The target is the flagellar assembly factor FliW from Eubacteriales: MLTLKTRDYGTVEYEESDVLSFPDGLFGFTECKHFIPLCLEEGEDNSILLLQSIEMPEIAFVVINPFVLEPDYAPVLRHEELNYLQVSSENELSFYVICVLHEDYLDNTVNLKCPIILNPATRTGMQVILSDSPYEFRHRVGDFSALLENK

The starting design is a 71-residue minibinder: GFEELIEELEEELEELKEKPKIDYADYAVYFVRILRFIREAESMEEDEEGRERFIGKLEELIELVEEKFKQ

Backbone model:
Amino acid sequence: MLTLKTRDYGTVEYEESDVLSFPDGLFGFTECKHFIPLCLEEGEDNSILLLQSIEMPEIAFVVINPFVLEPDYAPVLRHEELNYLQVSSENELSFYVICVLHEDYLDNTVNLKCPIILNPATRTGMQVILSDSPYEFRHRVGDFSALLENK
Amino acid sequence: GFEELIEELEEELEELKEKPKIDYADYAVYFVRILRFIREAESMEEDEEGRERFIGKLEELIELVEEKFKQ
């Protein structure tokens, strides 16, 4: 049983087998190569996680399953990225996107253009830029809420 | 239909009302729950009255989440 004293989430306990490896880190955080995934909601799906850096305990990212926001999300990876992740297709991978949360709910954003991608079999991941995609770096939630606009 | 979805929203509202405040982790959870409500509502068949009631309840939940998160 290992422990990590985090800045915002107290002291967490983890096993070495829980650790996710990102050999190249994340964009802007290349020194953060090992993360603990913390489930923020107990339940049946992993739609939201906190990725807590082991190297930098003050660094954590709220990430969500992008299909919750965009059911037609269709990331296409380059051959080099599939090889890096040791898979033959995107169907073998888990996708997460970083959220930036604001006090006003409709100002919350998600980064659909730069998913964090995990091979669950190897527990190894990378972050990529979907350069040829229509996705944006800052998708405001309020811009996707057609139901709220019709009120 | 929308009636079931509205019942689920009302349960979320009642649970949230009992909390004096919520932290960043709690807020993130409500963020995803609200997204799921929106996605499910978009798949619903025509029912303008139900849709309008749903939107009203969803806005109530959003406002309460914001209130409980703001210190």

The site on FliW includes nonpolar residues (I48, V62, L101, V141), the ring of Y105, and acidic loops carrying E41 and D45 on one side and E103 and D104 on another. The binder meets it with its second and third helices, and every change below is made in the binder. All structures and outcomes here are computed predictions, plausible but untested by experiment.

Q: Binder A28 rests on target V62, V29 on target L40 and E41, and I34 on target Y105, while L58 grazes target L148. How does A28L/V29Y/I34M/L58F compare with the start?

A: It scores far below it. The binder can no longer be placed reliably, so there are no new contacts to read. Larger side chains may crowd the interface, but this design cannot show which matter.

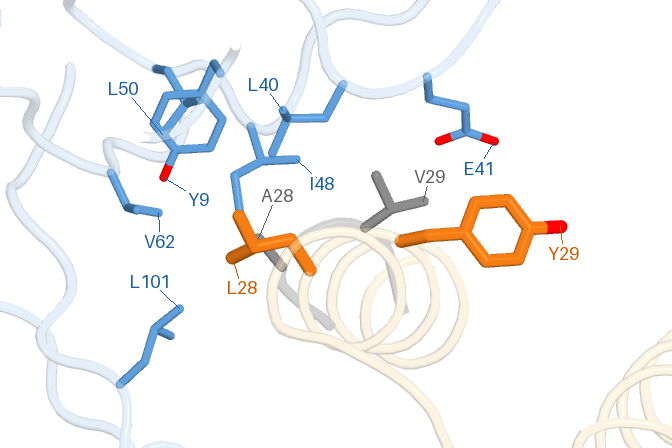
A28L/V29Y near target L40, E41 and V62, with old side chains gray, new ones orange and target residues blue. These views use one predicted model apiece and draw its polar contacts as dashes; the text counts only contacts that most of the models share.

Q: What does A25V/V29L/F54I/E66I do? Binder A25 touches target Y9, V29 touches target L40 and E41, and F54 brushes target L147. Binder E66 lies against target D104 and Y105, hydrogen bonding to the latter's backbone.

A: The set is expected to hurt. Binder V25 and L29 keep the same partners, I54 has no stable contact, and I66 retains only the packing on target Y105. The lost hydrogen bond is one possible cause.

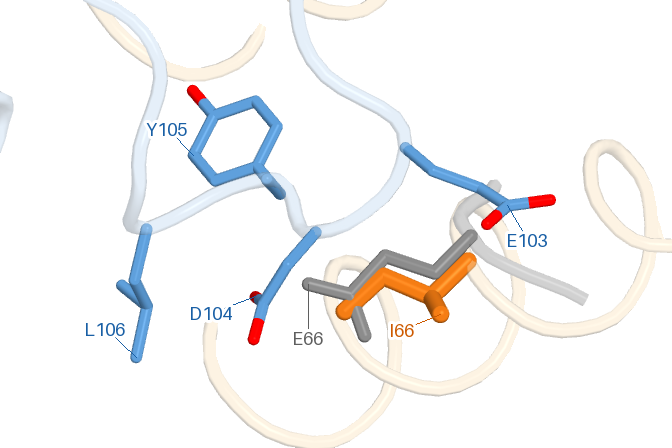
E66I beside target D104 and Y105.

Q: Binder R36 forms salt bridges with target E41 and D45 and a hydrogen bond with target S47, and binder R39 leans on target P71. What follows from R36D/R39E?

A: This design scores below the start. Binder D36 only skims target V68, and E39 skims target F67, V68 and P71. Acids cannot replace arginine's salt bridges and probably suit this acidic loop poorly.

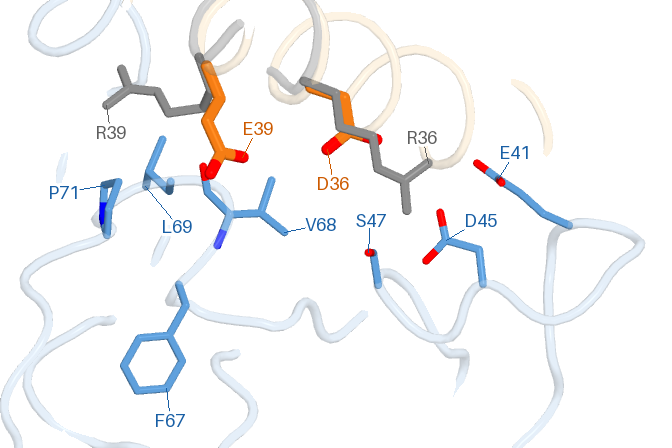
R36D/R39E with target E41, D45, V68 and P71.

Q: How does Y24I/R51E/I55M/K70E fare? Binder Y24 sits on target V62 and L101, R51 and I55 both graze target L147, and K70 touches target E103 and pairs with D104.

A: It scores about level with the start, which remains the best design so far. Binder I24 meets target Y9 and L101, E51 and M55 settle on target L147, and E70 loses steady contact. Added packing may offset the lost salt bridge.

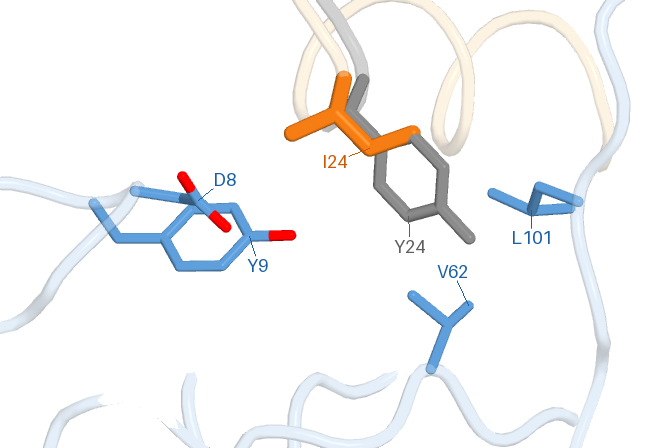
Y24I among target Y9, V62 and L101.

Q: Binder I34 contacts target Y105, F69 contacts target E103, and R51 and F54 brush target L147. What is the effect of I34V/R51Y/F54L/F69I?

A: Together they are expected to hurt. Binder V34 stays on target Y105 and Y51 lies on target L147, but L54 and E42 come away from L147, and I69 hardly reaches target E103. The smaller side chains may loosen the fit.

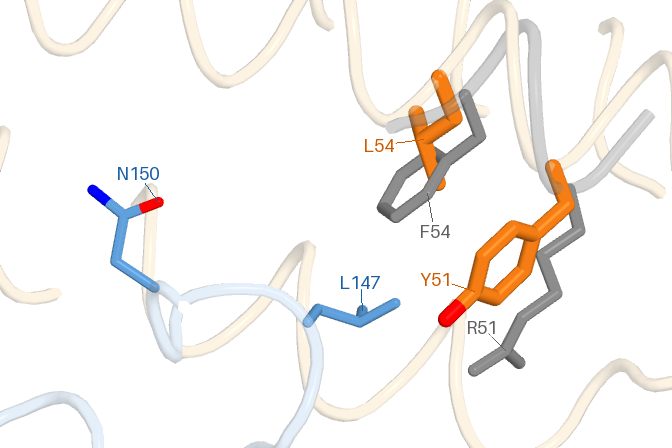
R51Y/F54L near target L147 and N150.

Q: Binder V29 lies against target L40 and E41, and binder R33 forms a salt bridge with that glutamate. Where does V29A/R33H land?

A: It scores far below the start. Both new residues make only glancing contact, and binder E66 leaves target D104, although I38 picks up target S145. Losing packing and a charge pair on the same loop is the likely cost.

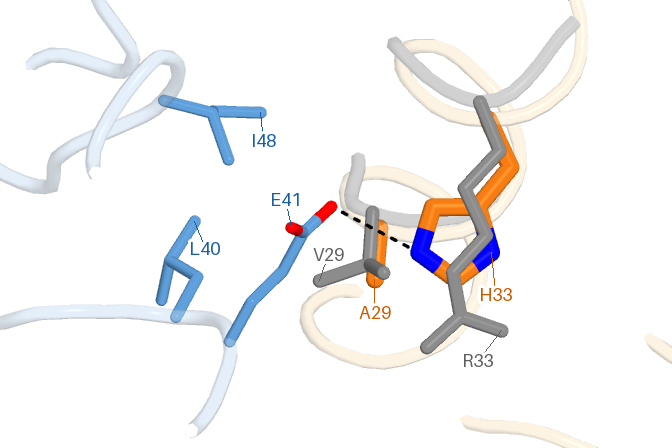
V29A/R33H facing target L40 and E41.

Q: Binder R39 rests on target P71. What happens with R39K alone?

A: Little difference is expected, and the change is not kept. The lysine touches target L69 and hydrogen bonds to the backbones of target L69 and F144, while binder E42 bonds to target S145. Either long, positive side chain seems acceptable here.

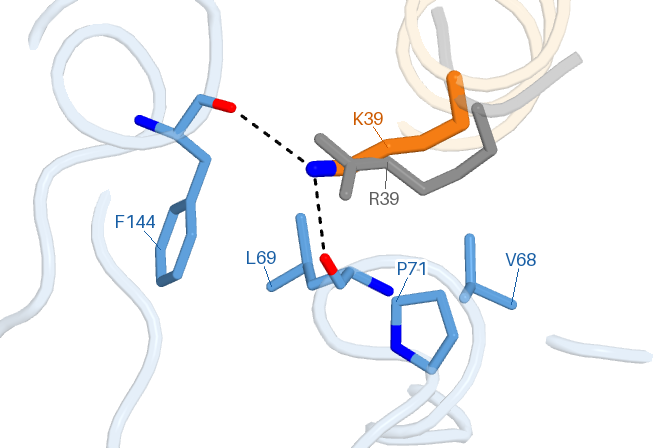
R39K with target L69, P71 and F144.

Q: How does Y24L/A25V/R39W/F69Q compare? Binder Y24 contacts target V62 and L101, while A25, R39 and F69 contact target Y9, P71 and E103 respectively.

A: The combination is expected to hurt badly. No dependable arrangement of the complex emerges, so contacts cannot explain the result. The bulky tryptophan is one suspect, but it is not tested alone.

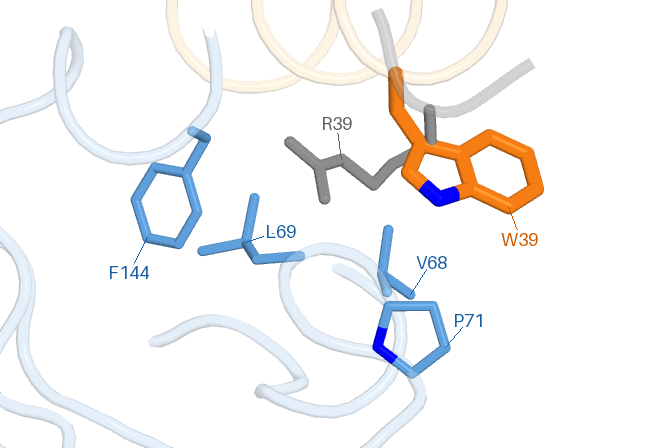
R39W near target V68, L69 and P71.

Q: Binder D23, in a loop, has no stable partner, and binder V32 touches target I48. What does D23N/V32Y do?

A: It scores above the start and becomes the best design so far. Binder Y32 spreads across target E41, S47, I48 and V68, while N23 just brushes target D8. Binder V29 and R36 lose contacts with target E41, and F31 loses its backbone hydrogen bond to target Y105. A ring with a polar tip plausibly suits this mixed surface, though either change could contribute.

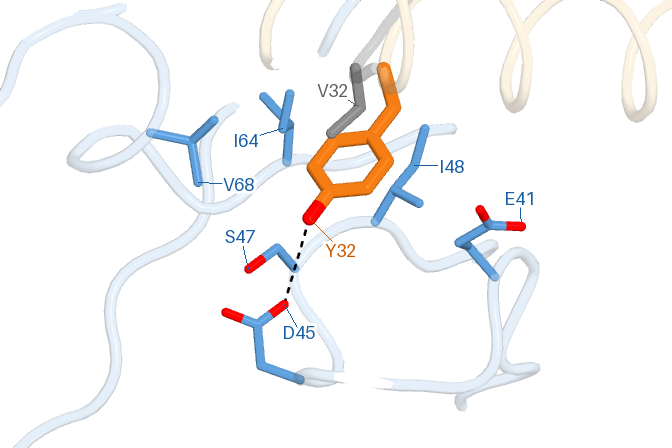
V32Y among target E41, S47, I48 and V68.

Q: With D23N/V32Y carried forward, binder R33 pairs with target E41, and binder E42 skims target residues 144 to 147. How does R33W/E42L fare?

A: It scores below the best design so far. Binder W33 touches and hydrogen bonds to target E41, and L42 packs against target L147 and L148, its backbone bonding to target K151. These gains may not repay the lost salt bridge and binder Y24's lost hydrogen bond to the target L101 backbone.

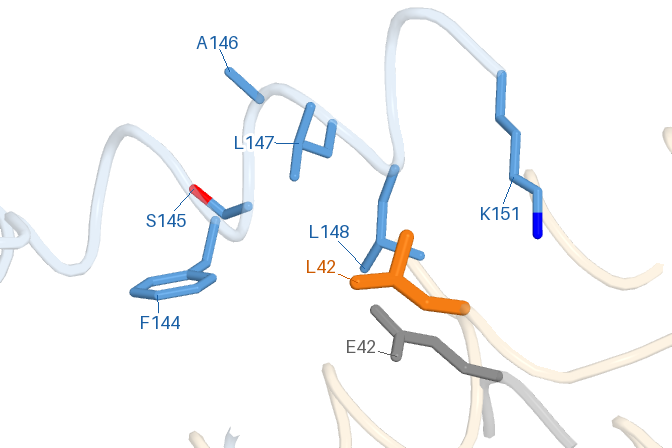
E42L beside target L147, L148 and K151.

Q: Binder A28 sits against target V62. What is expected of A28L by itself?

A: It is expected to hurt greatly, and the binder finds no trustworthy placement. There is probably too little room for leucine, which would also fit the first design containing this change.

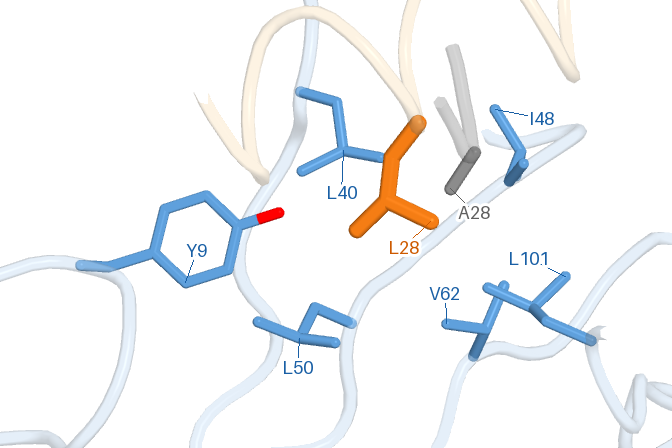
A28L among target L40, I48, L50 and V62.

Q: Binder Y32 covers target E41, S47, I48 and V68. What does Y32K do?

A: The lysine version scores below the best design so far. It forms salt bridges with target E41 and D45 and still touches I48, but leaves S47 and V68, and binder F31 loses target N108. The ring's broad coverage seems worth more here than charge pairing.

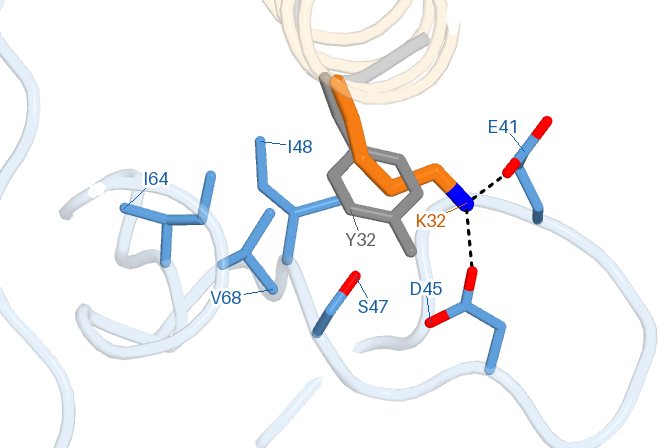
Y32K with target E41, D45, I48 and V68.

Q: Binder Y24 lies on target V62 and L101 and hydrogen bonds to the L101 backbone. How does Y24K compare?

A: The two score about the same, and tyrosine stays. The lysine turns to target D8 and Y9, forming a salt bridge with D8 close to the positive target R7. One set of contacts apparently substitutes for the other.

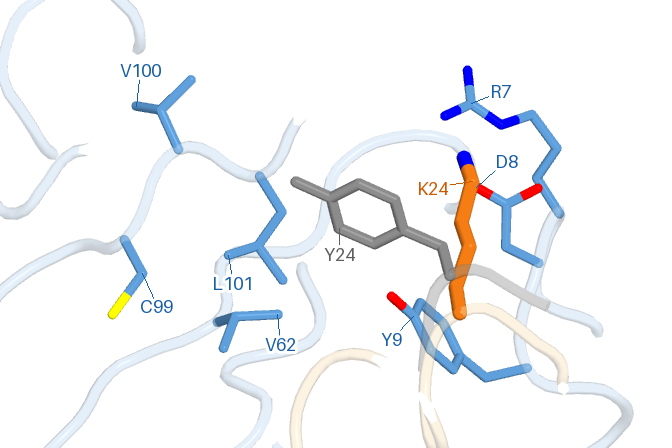
Y24K near target R7, D8, Y9 and L101.

Q: Binder I55, in the third helix, touches target L147. What follows from I55K?

A: This change is expected to help, and it is carried forward. The lysine keeps that contact and adds a hydrogen bond to the backbone of target E149, while binder F31 regains its backbone bond to target Y105. Its carbon chain probably supplies the packing while its amine reaches a polar partner.

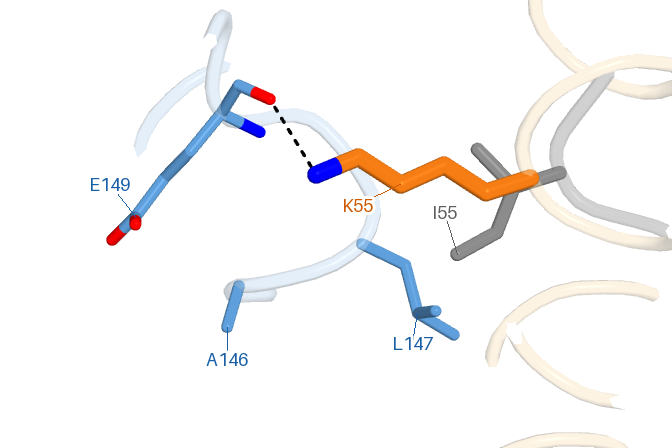
I55K beside target L147 and E149.

Q: What is the effect of E12N/L35I/E52K/K70R? Binder E12 and E52 have no lasting target contact, L35 touches target L69, and K70 touches target E103 and pairs with D104.

A: The result scores above the best design so far and replaces it. Binder I35 reaches target V68 as well as L69, R70 keeps lysine's partners, and N12 and K52 make no steady contact. Binder A28 adds target I48, and Y32 gains packing on target E41 and D45. A snugger fit or less negative charge near an acidic site could be responsible, but no single change is isolated.

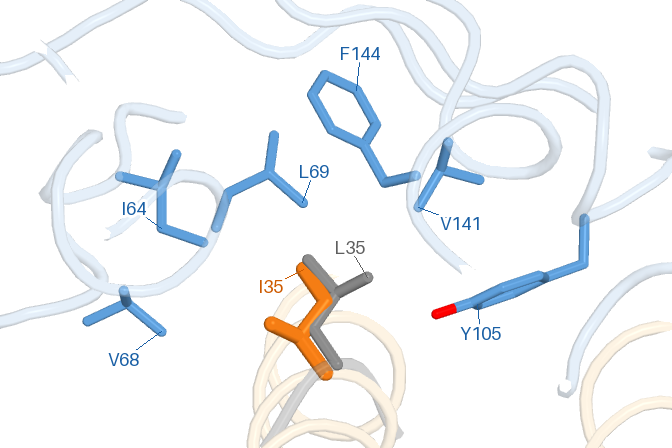
L35I among target V68, L69 and V141.

Q: In this new design, binder E66 still lies against target Y105 and the like-charged D104, and bonds to the Y105 backbone. What does E66I do alone?

A: It is expected to hurt. Isoleucine touches target E103 and Y105 but cannot make the hydrogen bond, and binder A28, F31 and Y32 also lose contacts. The bond seems to outweigh any repulsion from target D104, consistent with the earlier design carrying E66I.

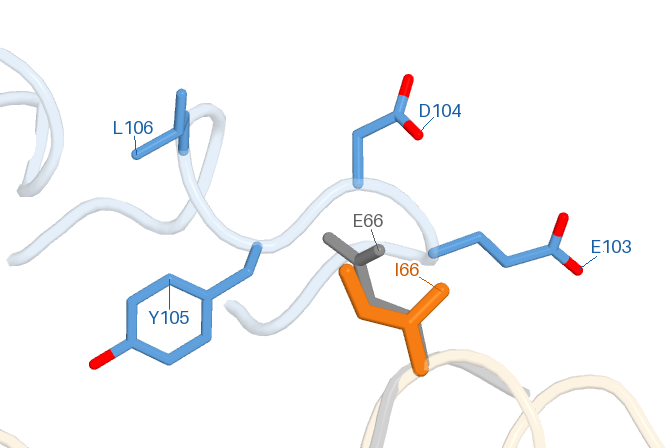
E66I with target E103, D104 and Y105.

Q: Binder I35 nestles against target V68 and L69. How does I35K fare?

A: Lysine scores below isoleucine. It touches target L69 and V141 and bonds to the V141 backbone, but leaves V68. Binder Y32 and R36 gain target E44, while Y32 loses its bond to target D45 and A28 comes off target I48. A charge in this nonpolar patch probably unsettles the surrounding fit.

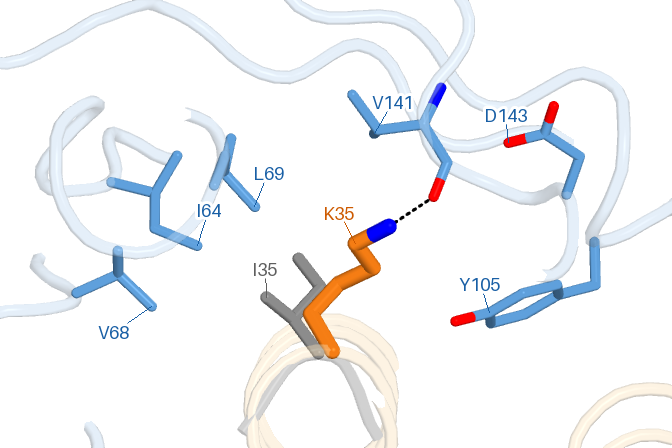
I35K near target V68, L69 and V141.

Q: Binder R33 lies against target E41 and forms a salt bridge with it. What is expected of R33E?

A: The change is expected to hurt and is not kept. Binder E33 sits close to target E41, so attraction likely gives way to repulsion.

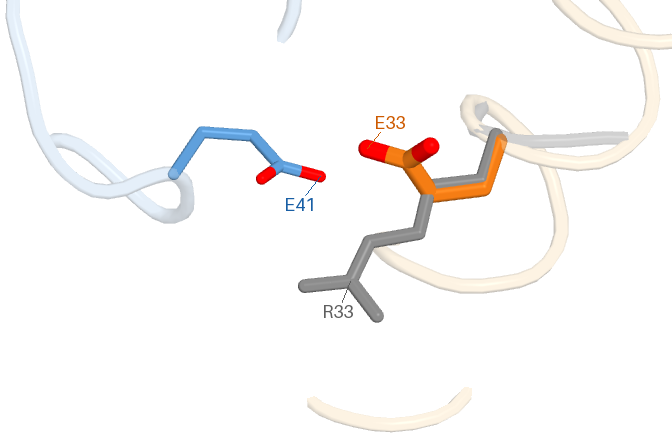
R33E facing target E41.

The best design overall carries E12N/D23N/V32Y/L35I/E52K/I55K/K70R and scores far above the start, with a confidently predicted interface: GFEELIEELEENLEELKEKPKINYADYAVYFYRIIRFIREAESMEEDEEGRKRFKGKLEELIELVEEKFRQ

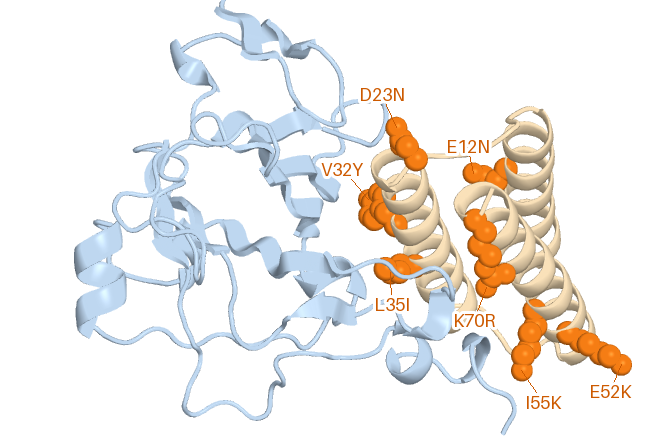
The whole final complex, with the target pale blue, the binder pale orange and side chains that differ from the start as orange spheres.

The predictions favor a binder whose second helix fits closely over FliW's nonpolar patch. Binder Y27 and F31, never varied, lay aromatic rings against target L101 and Y105. Around them, the favored binder residues are a small alanine at 28, a tyrosine at 32 spanning nonpolar and polar surface, and a nonpolar isoleucine at 35. Valine stays at 29, though its replacements appear only alongside other changes.

At the edges, the predictions favor polar side chains with specific partners: binder R33 for target E41, a positive residue at 70 for target D104, E66 for the target Y105 backbone, and K55 for the target's tail around E149 and N150. Binder positions 24 and 39 each accept lysine with little predicted effect. The things to avoid are bulk at 28, lysine at 32 or 35, an acid at 33 or at 36 and 39 together, and giving up the hydrogen bond at 66 for packing alone.